Interviewer: The target is a thioredoxin-dependent peroxiredoxin from Pseudomonadota.

Target sequence: MTTDDTPASLPDDGAADHLTSGLVLPDMALPSSRGGMLNLSTRAGAAVVYVYPWTGRPGVSDPPGWDTIPGAHGSTPETEGFRDYYLKFRAQRIEVFGLSAQSPEHHAELIERLAVPFPLLSDETLALQAALKLPTFEAGGVTYLKRLTLLVRDGRITHTFYPVERPASHAREVLEWLDEKRRAIAR

Starting minibinder: SKAKEERDERKVEIAELFEPDMNFARDMRKDLLAQLREAKRAGDTKEAAKVRRMLKELREIEIKQEEDFEELLEEAEEEGEEKIEEEEEEEEEQ

Here is the predicted structure of the unmutated complex.
């Protein structure tokens, strides 16, 4: 469930302004939570790629200073949202991928624990981050990807959501945006 | 007429946008029904319940897809009729 009382205190800093419609994704394979490698640039069709900083595990502390970094929290409820709305994306022939700098092993644990029906991709080396200049922040000497979402088609960005103010309701908001775009095309 | 051609082109565009998705949803339903049969055969009541919930959700999605499709086709028809009438009125005034 989304909450309308979530503070809207995450202003757009322009850090994703270069991620424009038409931008070609780098030809780069990433480790997948399902094992093996997955290359977003060579896949036909549409996908949503939600990028997030970090998810924890039960009994493990947050990174240092996490509560003070705007937008750092919310990756678990964001993932649960895409999980819960997964059939709605798939029914429009839209694949779903998550992306974080966490390890493939961390991602494998997460998909099993939360029953995530789609792959999580690892940019642990930050190679994709460097190629796309994805915005980042640091905590405790570790670099994390800032939260954003890419809509892609046939290896190219078609739209970018940044900042993501309400991670828990974001999957629903993306679907609503897609519905509005479809209706606009018909007019 | 030009207005008639524009209406027909819009209706084709709407169909091209929706029909592949509706066909894909039908294929998803076939897959889920097969999964339900397997879960029941295996006596896996938790899996069967999960698949039944997915089938219910998919049915709601299919209904919305059809409603959106029909609504957009109706809007295209109504807007096309208005333009055709405007063309006919302009011709009569000349």
């Amino acid at each position: 469930m989304t909450t309308d009382d979530t503070p809207a205190s995450l202003p757009d800093d322009g850090a994703a302004d270069h991620l424009t419609s038409g931008l070609v994704l780098p030809d780069m394979a990433l480790p997948s939570s399902r094992g093996g490698m997955l290359n977003l640039s060579t896949r036909a069709g549409a996908a949503v790629v939600y990028v997030y900083p970090w998810t924890g595990r039960p009994g493990v502390s947050d990174p240092p200073g996490w509560d003070t970094i705007p937008g750092a929290h919310g990756s678990t409820p964001e993932t649960e949202g895409f999980r819960d709305y997964y059939l709605k994306f798939r029914a429009q022939r839209i694949e779903v991928f998550g992306l974080s700098a966490q390890s493939p092993e961390h991602h494998a644990e997460l998909i099993e624990r939360l029953a995530v029906p789609f792959p999580l991709l690892s940019d642990e080396t930050l190679a994709l981050q460097a190629a796309l200049k994805l915005p980042t922040f640091e905590a405790g000497g570790v670099t994390y990807l800032k939260r954003l979402t890419l809509l892609v088609r046939d290896g190219r960005i078609t739209h970018t959501f940044y900042p993501v103010e309400r991670p828990a309701s974001h999957a629903r908001e993306v679907l609503e945006w897609l519905d509005e775009k479809r209706r606009a095309i018909a007019r | 007429s030009k207005a008639k051609e524009e209406r027909d082109e819009r209706k084709v565009e709407i169909a091209e946008l929706f029909e592949p998705d509706m066909n894909f949803a039908r294929d998803m339903r076939k897959d889920l029904l097969a999964q339900l049969r397997e879960a029941k055969r295996a006596g896996d009541t938790k899996e069967a319940a999960k698949v039944r919930r997915m089938l219910k959700e998919l049915r709601e999605i299919e209904i919305k897809q059809e409603e959106d499709f029909e609504e957009l086709l109706e809007e295209a028809e109504e807007e096309g009729e208005e333009k055709i009438e405007e063309e006919e009125e302009e011709e009569e005034e000349q």

Designer: Every structure and binding effect we discuss is computed, and none is measured.

Interviewer: What happens with Phe18Asp, in the binder's first helix?

Designer: It is predicted to bind more weakly, so the starting design remains the current lead. Phe18 only grazes the target's Arg182, yet with aspartate there is no reliable bound pose. That light contact hardly explains the loss; perhaps the ring also supports the binder's own fold.

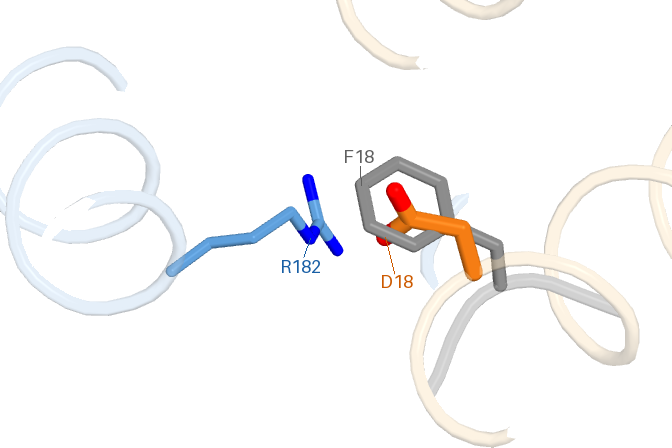
Phe18Asp beside target Arg182, with the old side chain gray, the new one orange and the target blue. These views use one predicted model apiece and draw its polar contacts as dashes; only those that persist from model to model count as bonds in the text.

Interviewer: And Lys64Glu, in the second helix?

Designer: This one is predicted to bind far more tightly and becomes the current lead. Lys64 has no lasting target contact, while Glu64 brushes the target's Lys88. Swapping a positive charge for a negative one beside that lysine plausibly turns repulsion into attraction. The binder's Glu75 also gains a salt bridge to target Arg187.

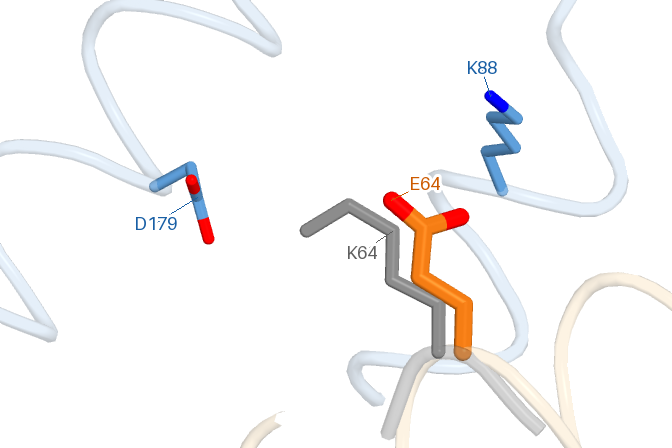
Lys64Glu with target Lys88 and Asp179.

Interviewer: What about Glu57Gln with Glu62Met, on that same helix?

Designer: The pair is predicted to bind more tightly, and both mutations are carried forward. Gln57 rests against target Leu87 as the glutamate does, and adds a hydrogen bond to the backbone of target Asp84. An amide can donate such a bond, which a charged carboxylate cannot. Position 62 has no steady contact before or after, though this step cannot separate the two effects.

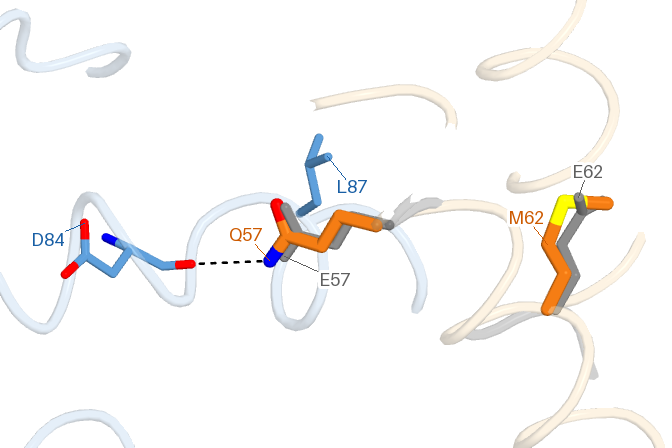
Glu57Gln and Glu62Met with target Asp84 and Leu87.

Interviewer: How do Glu13Thr and Asp21Asn fare in the first helix?

Designer: Tighter binding is predicted, so both join the current lead. Thr13 lightly touches target Ile185, where Glu13 has no regular partner. Asn21 stays against target Gln92 but trades the aspartate's salt bridges with target Arg93 and Arg182 for a hydrogen bond to Arg93. The binder's Pro20 also settles against Arg93. Neither mutation can take sole credit, but a design can evidently give up salt bridges and still improve.

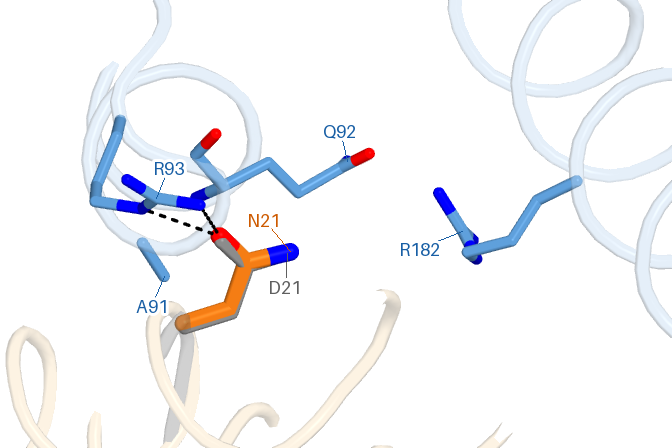
Asp21Asn among target Ala91, Gln92, Arg93 and Arg182.

Interviewer: What comes of Pro20Tyr with Phe24Met?

Designer: That variant is predicted to bind far more weakly and is dropped. Tyr20 keeps the contact with target Arg93 and adds a backbone hydrogen bond to it. Met24 keeps the phenylalanine's partners, target Arg90 and Arg93, and also reaches Ala91. Elsewhere, despite some other new contacts, the binder's Leu17 loses its packing against target Arg182, Ile185 and Ala186, and binder Arg10 approaches the like-charged target Arg187. Those distant costs may outweigh the local gains.

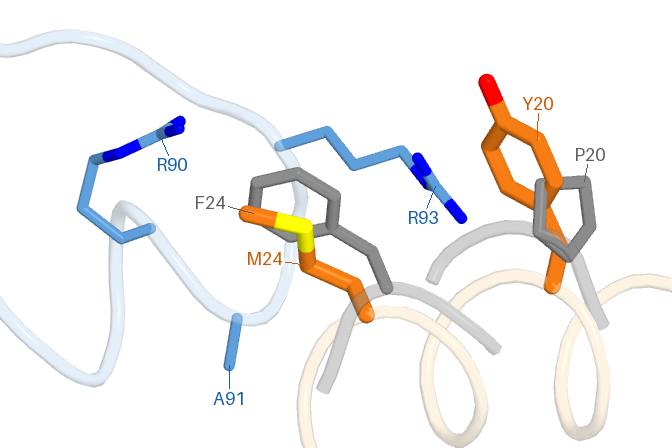
Pro20Tyr and Phe24Met with target Arg90, Ala91 and Arg93.

Interviewer: And Asn21Gln together with Ala34Ile, both in the first helix?

Designer: Predicted binding is weaker, so the current lead stands. Gln21 still lies against target Gln92, but the hydrogen bond to target Arg93 goes, as does binder Pro20's contact with that arginine. The longer side chain may misplace the amide. Position 34 makes no steady target contact in either form.

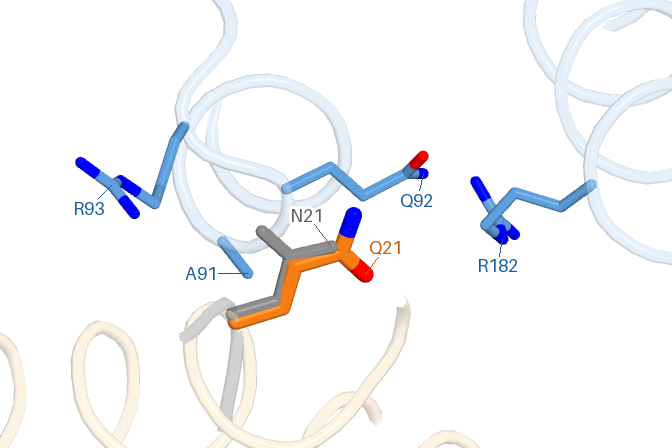
Asn21Gln with target Ala91, Gln92, Arg93 and Arg182.

Interviewer: What does Asn21Arg do alongside Glu71Leu?

Designer: The design is predicted to bind much more weakly, and neither is kept. Arg21 retains target Gln92, loses the bond to Arg93 and lies against Arg182, putting positive charges together. On the second helix, Leu71 cannot replace the glutamate's salt bridge to target Arg183. Binder Leu17 and Pro20 also lose packing. Both mutations seem poorly suited to this arginine-rich surface.

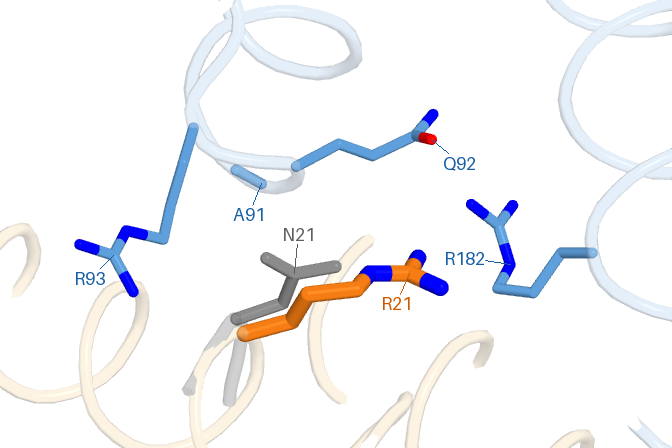
Asn21Arg with target Ala91, Gln92, Arg93 and Arg182.

Interviewer: How about Leu17Gly with Asp68Glu, one on each helix?

Designer: Far weaker binding is predicted, with no dependable pose, so both are discarded. In the current lead, Leu17 nestles against target Arg182, Ile185 and Ala186, while Asp68 pairs with target Arg183 near the like-charged Asp179. Glycine removes the packing side chain and tends to loosen helices, whereas glutamate keeps the charge but extends its reach. I suspect the glycine, although this step doesn't isolate it.

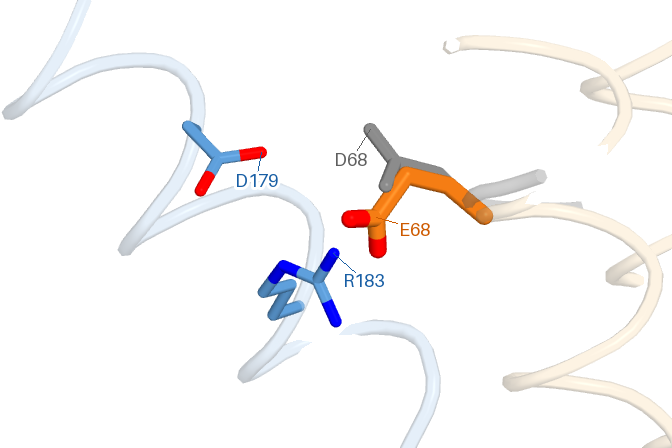
Asp68Glu, laid onto the earlier design's pose, with target Asp179 and Arg183.

Interviewer: What if Asn21Gln comes with Lys4Glu?

Designer: This combination is also predicted to bind more weakly and is set aside. Position 4, early in the first helix, has no stable target contact either way. Gln21 again lacks the hydrogen bond to target Arg93, and binder Pro20 again loses its contact. The same losses with a different companion mutation suggest that glutamine is responsible.

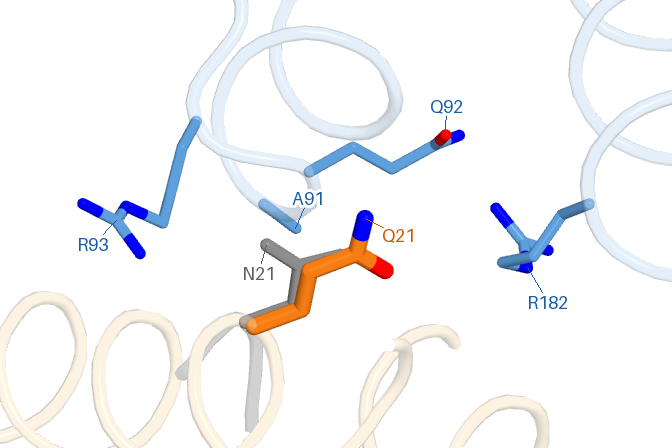
Asn21Gln beside target Ala91, Gln92, Arg93 and Arg182.

Interviewer: And Phe24Asp with Asp68Tyr?

Designer: Together they are predicted to bind far more weakly, leaving the current lead in place. No trustworthy pose emerges, so I can only reason from the old contacts. Aspartate removes the ring that lies against target Arg90 and Arg93, and tyrosine replaces the charge that pairs with target Arg183 with a bulky neutral group. Either could be costly.

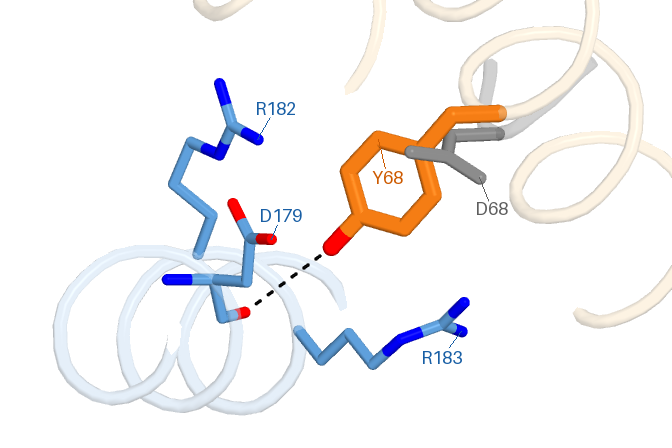
Asp68Tyr with target Asp179, Arg182 and Arg183.

Interviewer: What happens with Leu17Val and Ile61Thr?

Designer: The prediction is much weaker binding, and both are left behind. The shorter Val17 still reaches target Arg182 but no longer Ile185 or Ala186. On the second helix, the smaller, more polar Thr61 keeps target Lys88 and loses Leu87. The pose shifts too, perhaps because both helices give up hydrophobic packing at once.

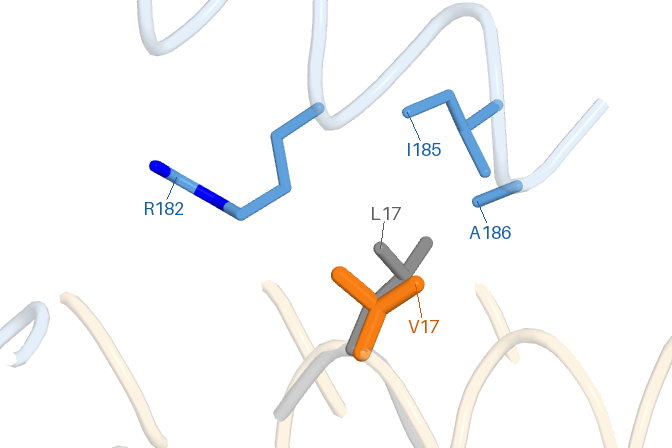
Leu17Val with target Arg182, Ile185 and Ala186.

Interviewer: What about Phe24Tyr alone?

Designer: Predicted binding is about the same, so phenylalanine stays. Tyrosine preserves the ring's packing against target Arg90 and Arg93 and adds a hydrogen bond to Arg90, while binder Pro20 loses touch with Arg93. These changes may cancel, or each may matter little.

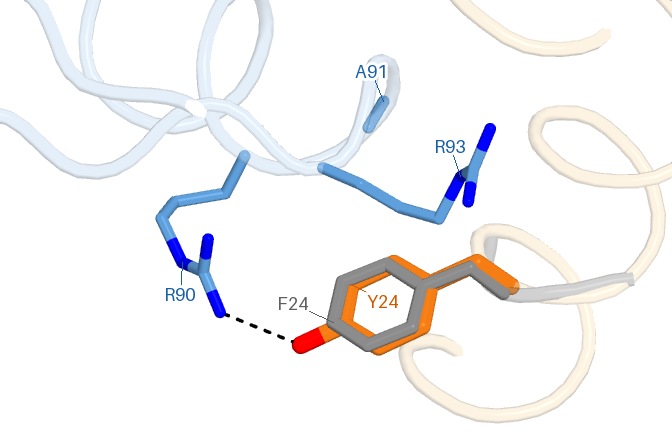
Phe24Tyr with target Arg90, Ala91 and Arg93.

Interviewer: And Phe24Tyr combined with Ile14Glu, on the same helix?

Designer: Now the design is predicted to bind far more weakly, has no convincing pose and is not kept. Since Tyr24 alone is tolerated, Glu14 is the likely cause. Ile14 sits against target Ala186, and a carboxylate is probably a poor match for that small nonpolar side chain.

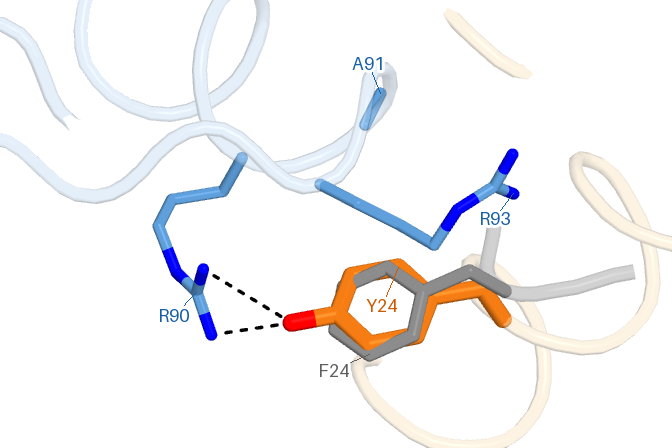
Phe24Tyr beside target Arg90, Ala91 and Arg93.

Interviewer: How does Met28Asp do, further along the first helix?

Designer: It is predicted to bind more weakly, so methionine stays. Met28 lies against target Arg90 and Ala91. Aspartate keeps the Arg90 contact and even forms a salt bridge there, but loses Ala91. The charge pair apparently does not repay the lost nonpolar coverage.

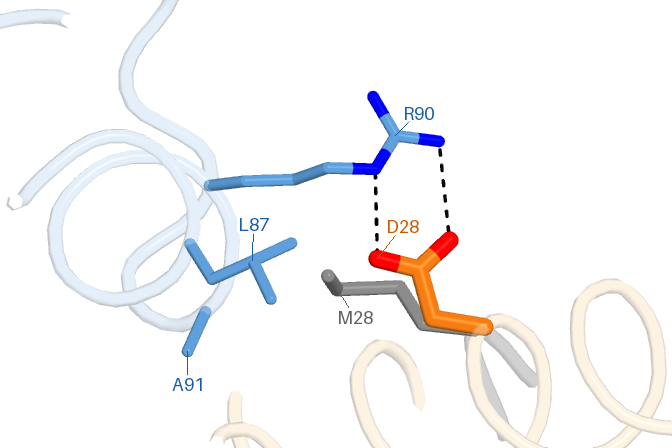
Met28Asp with target Leu87, Arg90 and Ala91.

Interviewer: And Gln57Leu, on the second helix?

Designer: There is essentially no change in predicted binding, and Gln57 is retained. Leucine keeps the contact with target Leu87 but gives up the backbone hydrogen bond to target Asp84. That bond therefore looks dispensable, or hydrophobic packing compensates for it.

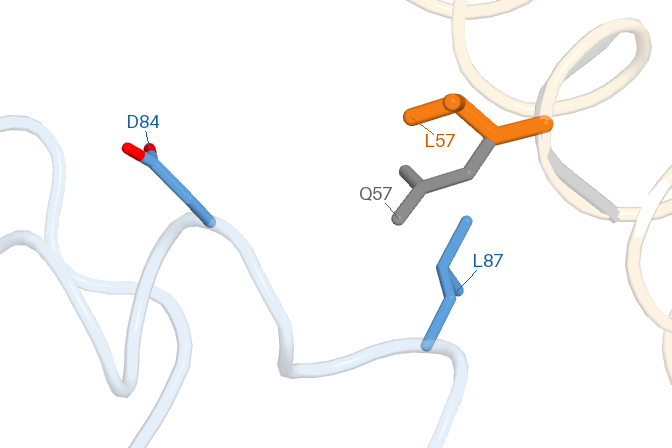
Gln57Leu with target Asp84 and Leu87.

Interviewer: Which design comes out best overall?

Designer: The one carrying Glu13Thr, Asp21Asn, Glu57Gln, Glu62Met and Lys64Glu. It is predicted to bind far more tightly than the start, with a confidently modelled interface in which Glu64 forms a salt bridge to target Lys88.

Final sequence: SKAKEERDERKVTIAELFEPNMNFARDMRKDLLAQLREAKRAGDTKEAAKVRRMLKQLREIMIEQEEDFEELLEEAEEEGEEKIEEEEEEEEEQ

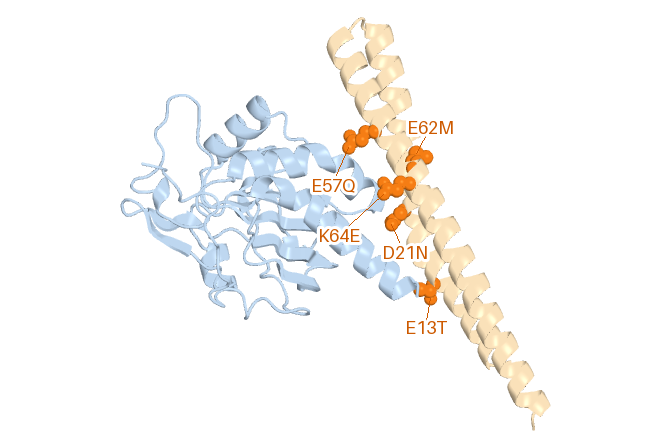
The whole final complex, with the target pale blue, the binder pale orange and the side chains that differ from the start as orange spheres.

Interviewer: So what does this target want from a binder?

Designer: The predictions favor substantial nonpolar side chains along the binder's first helix: Ile14 and Leu17 against the target patch around Ala186, Phe18 beside target Arg182, and phenylalanine or tyrosine at 24 with Met28 around target Arg90. Between them, binder position 21 does best as asparagine, whose short amide bonds to target Arg93.

On the second helix, they favor Ile61 and a neutral glutamine or leucine at 57 against target Leu87, with acids facing positive charges: Glu64 by target Lys88, and Asp68 and Glu71 by target Arg183. The evidence for binder positions 17, 21, 61, 68 and 71 comes only from paired mutations, so it is less certain.

They disfavor shrinking the nonpolar anchors, lengthening residue 21, or placing positive charges beside the target's own. They also disfavor replacing the first helix's packing residues with acids, however positive the target looks. Negative charge seems to help where it complements that packing and to cost where it replaces it.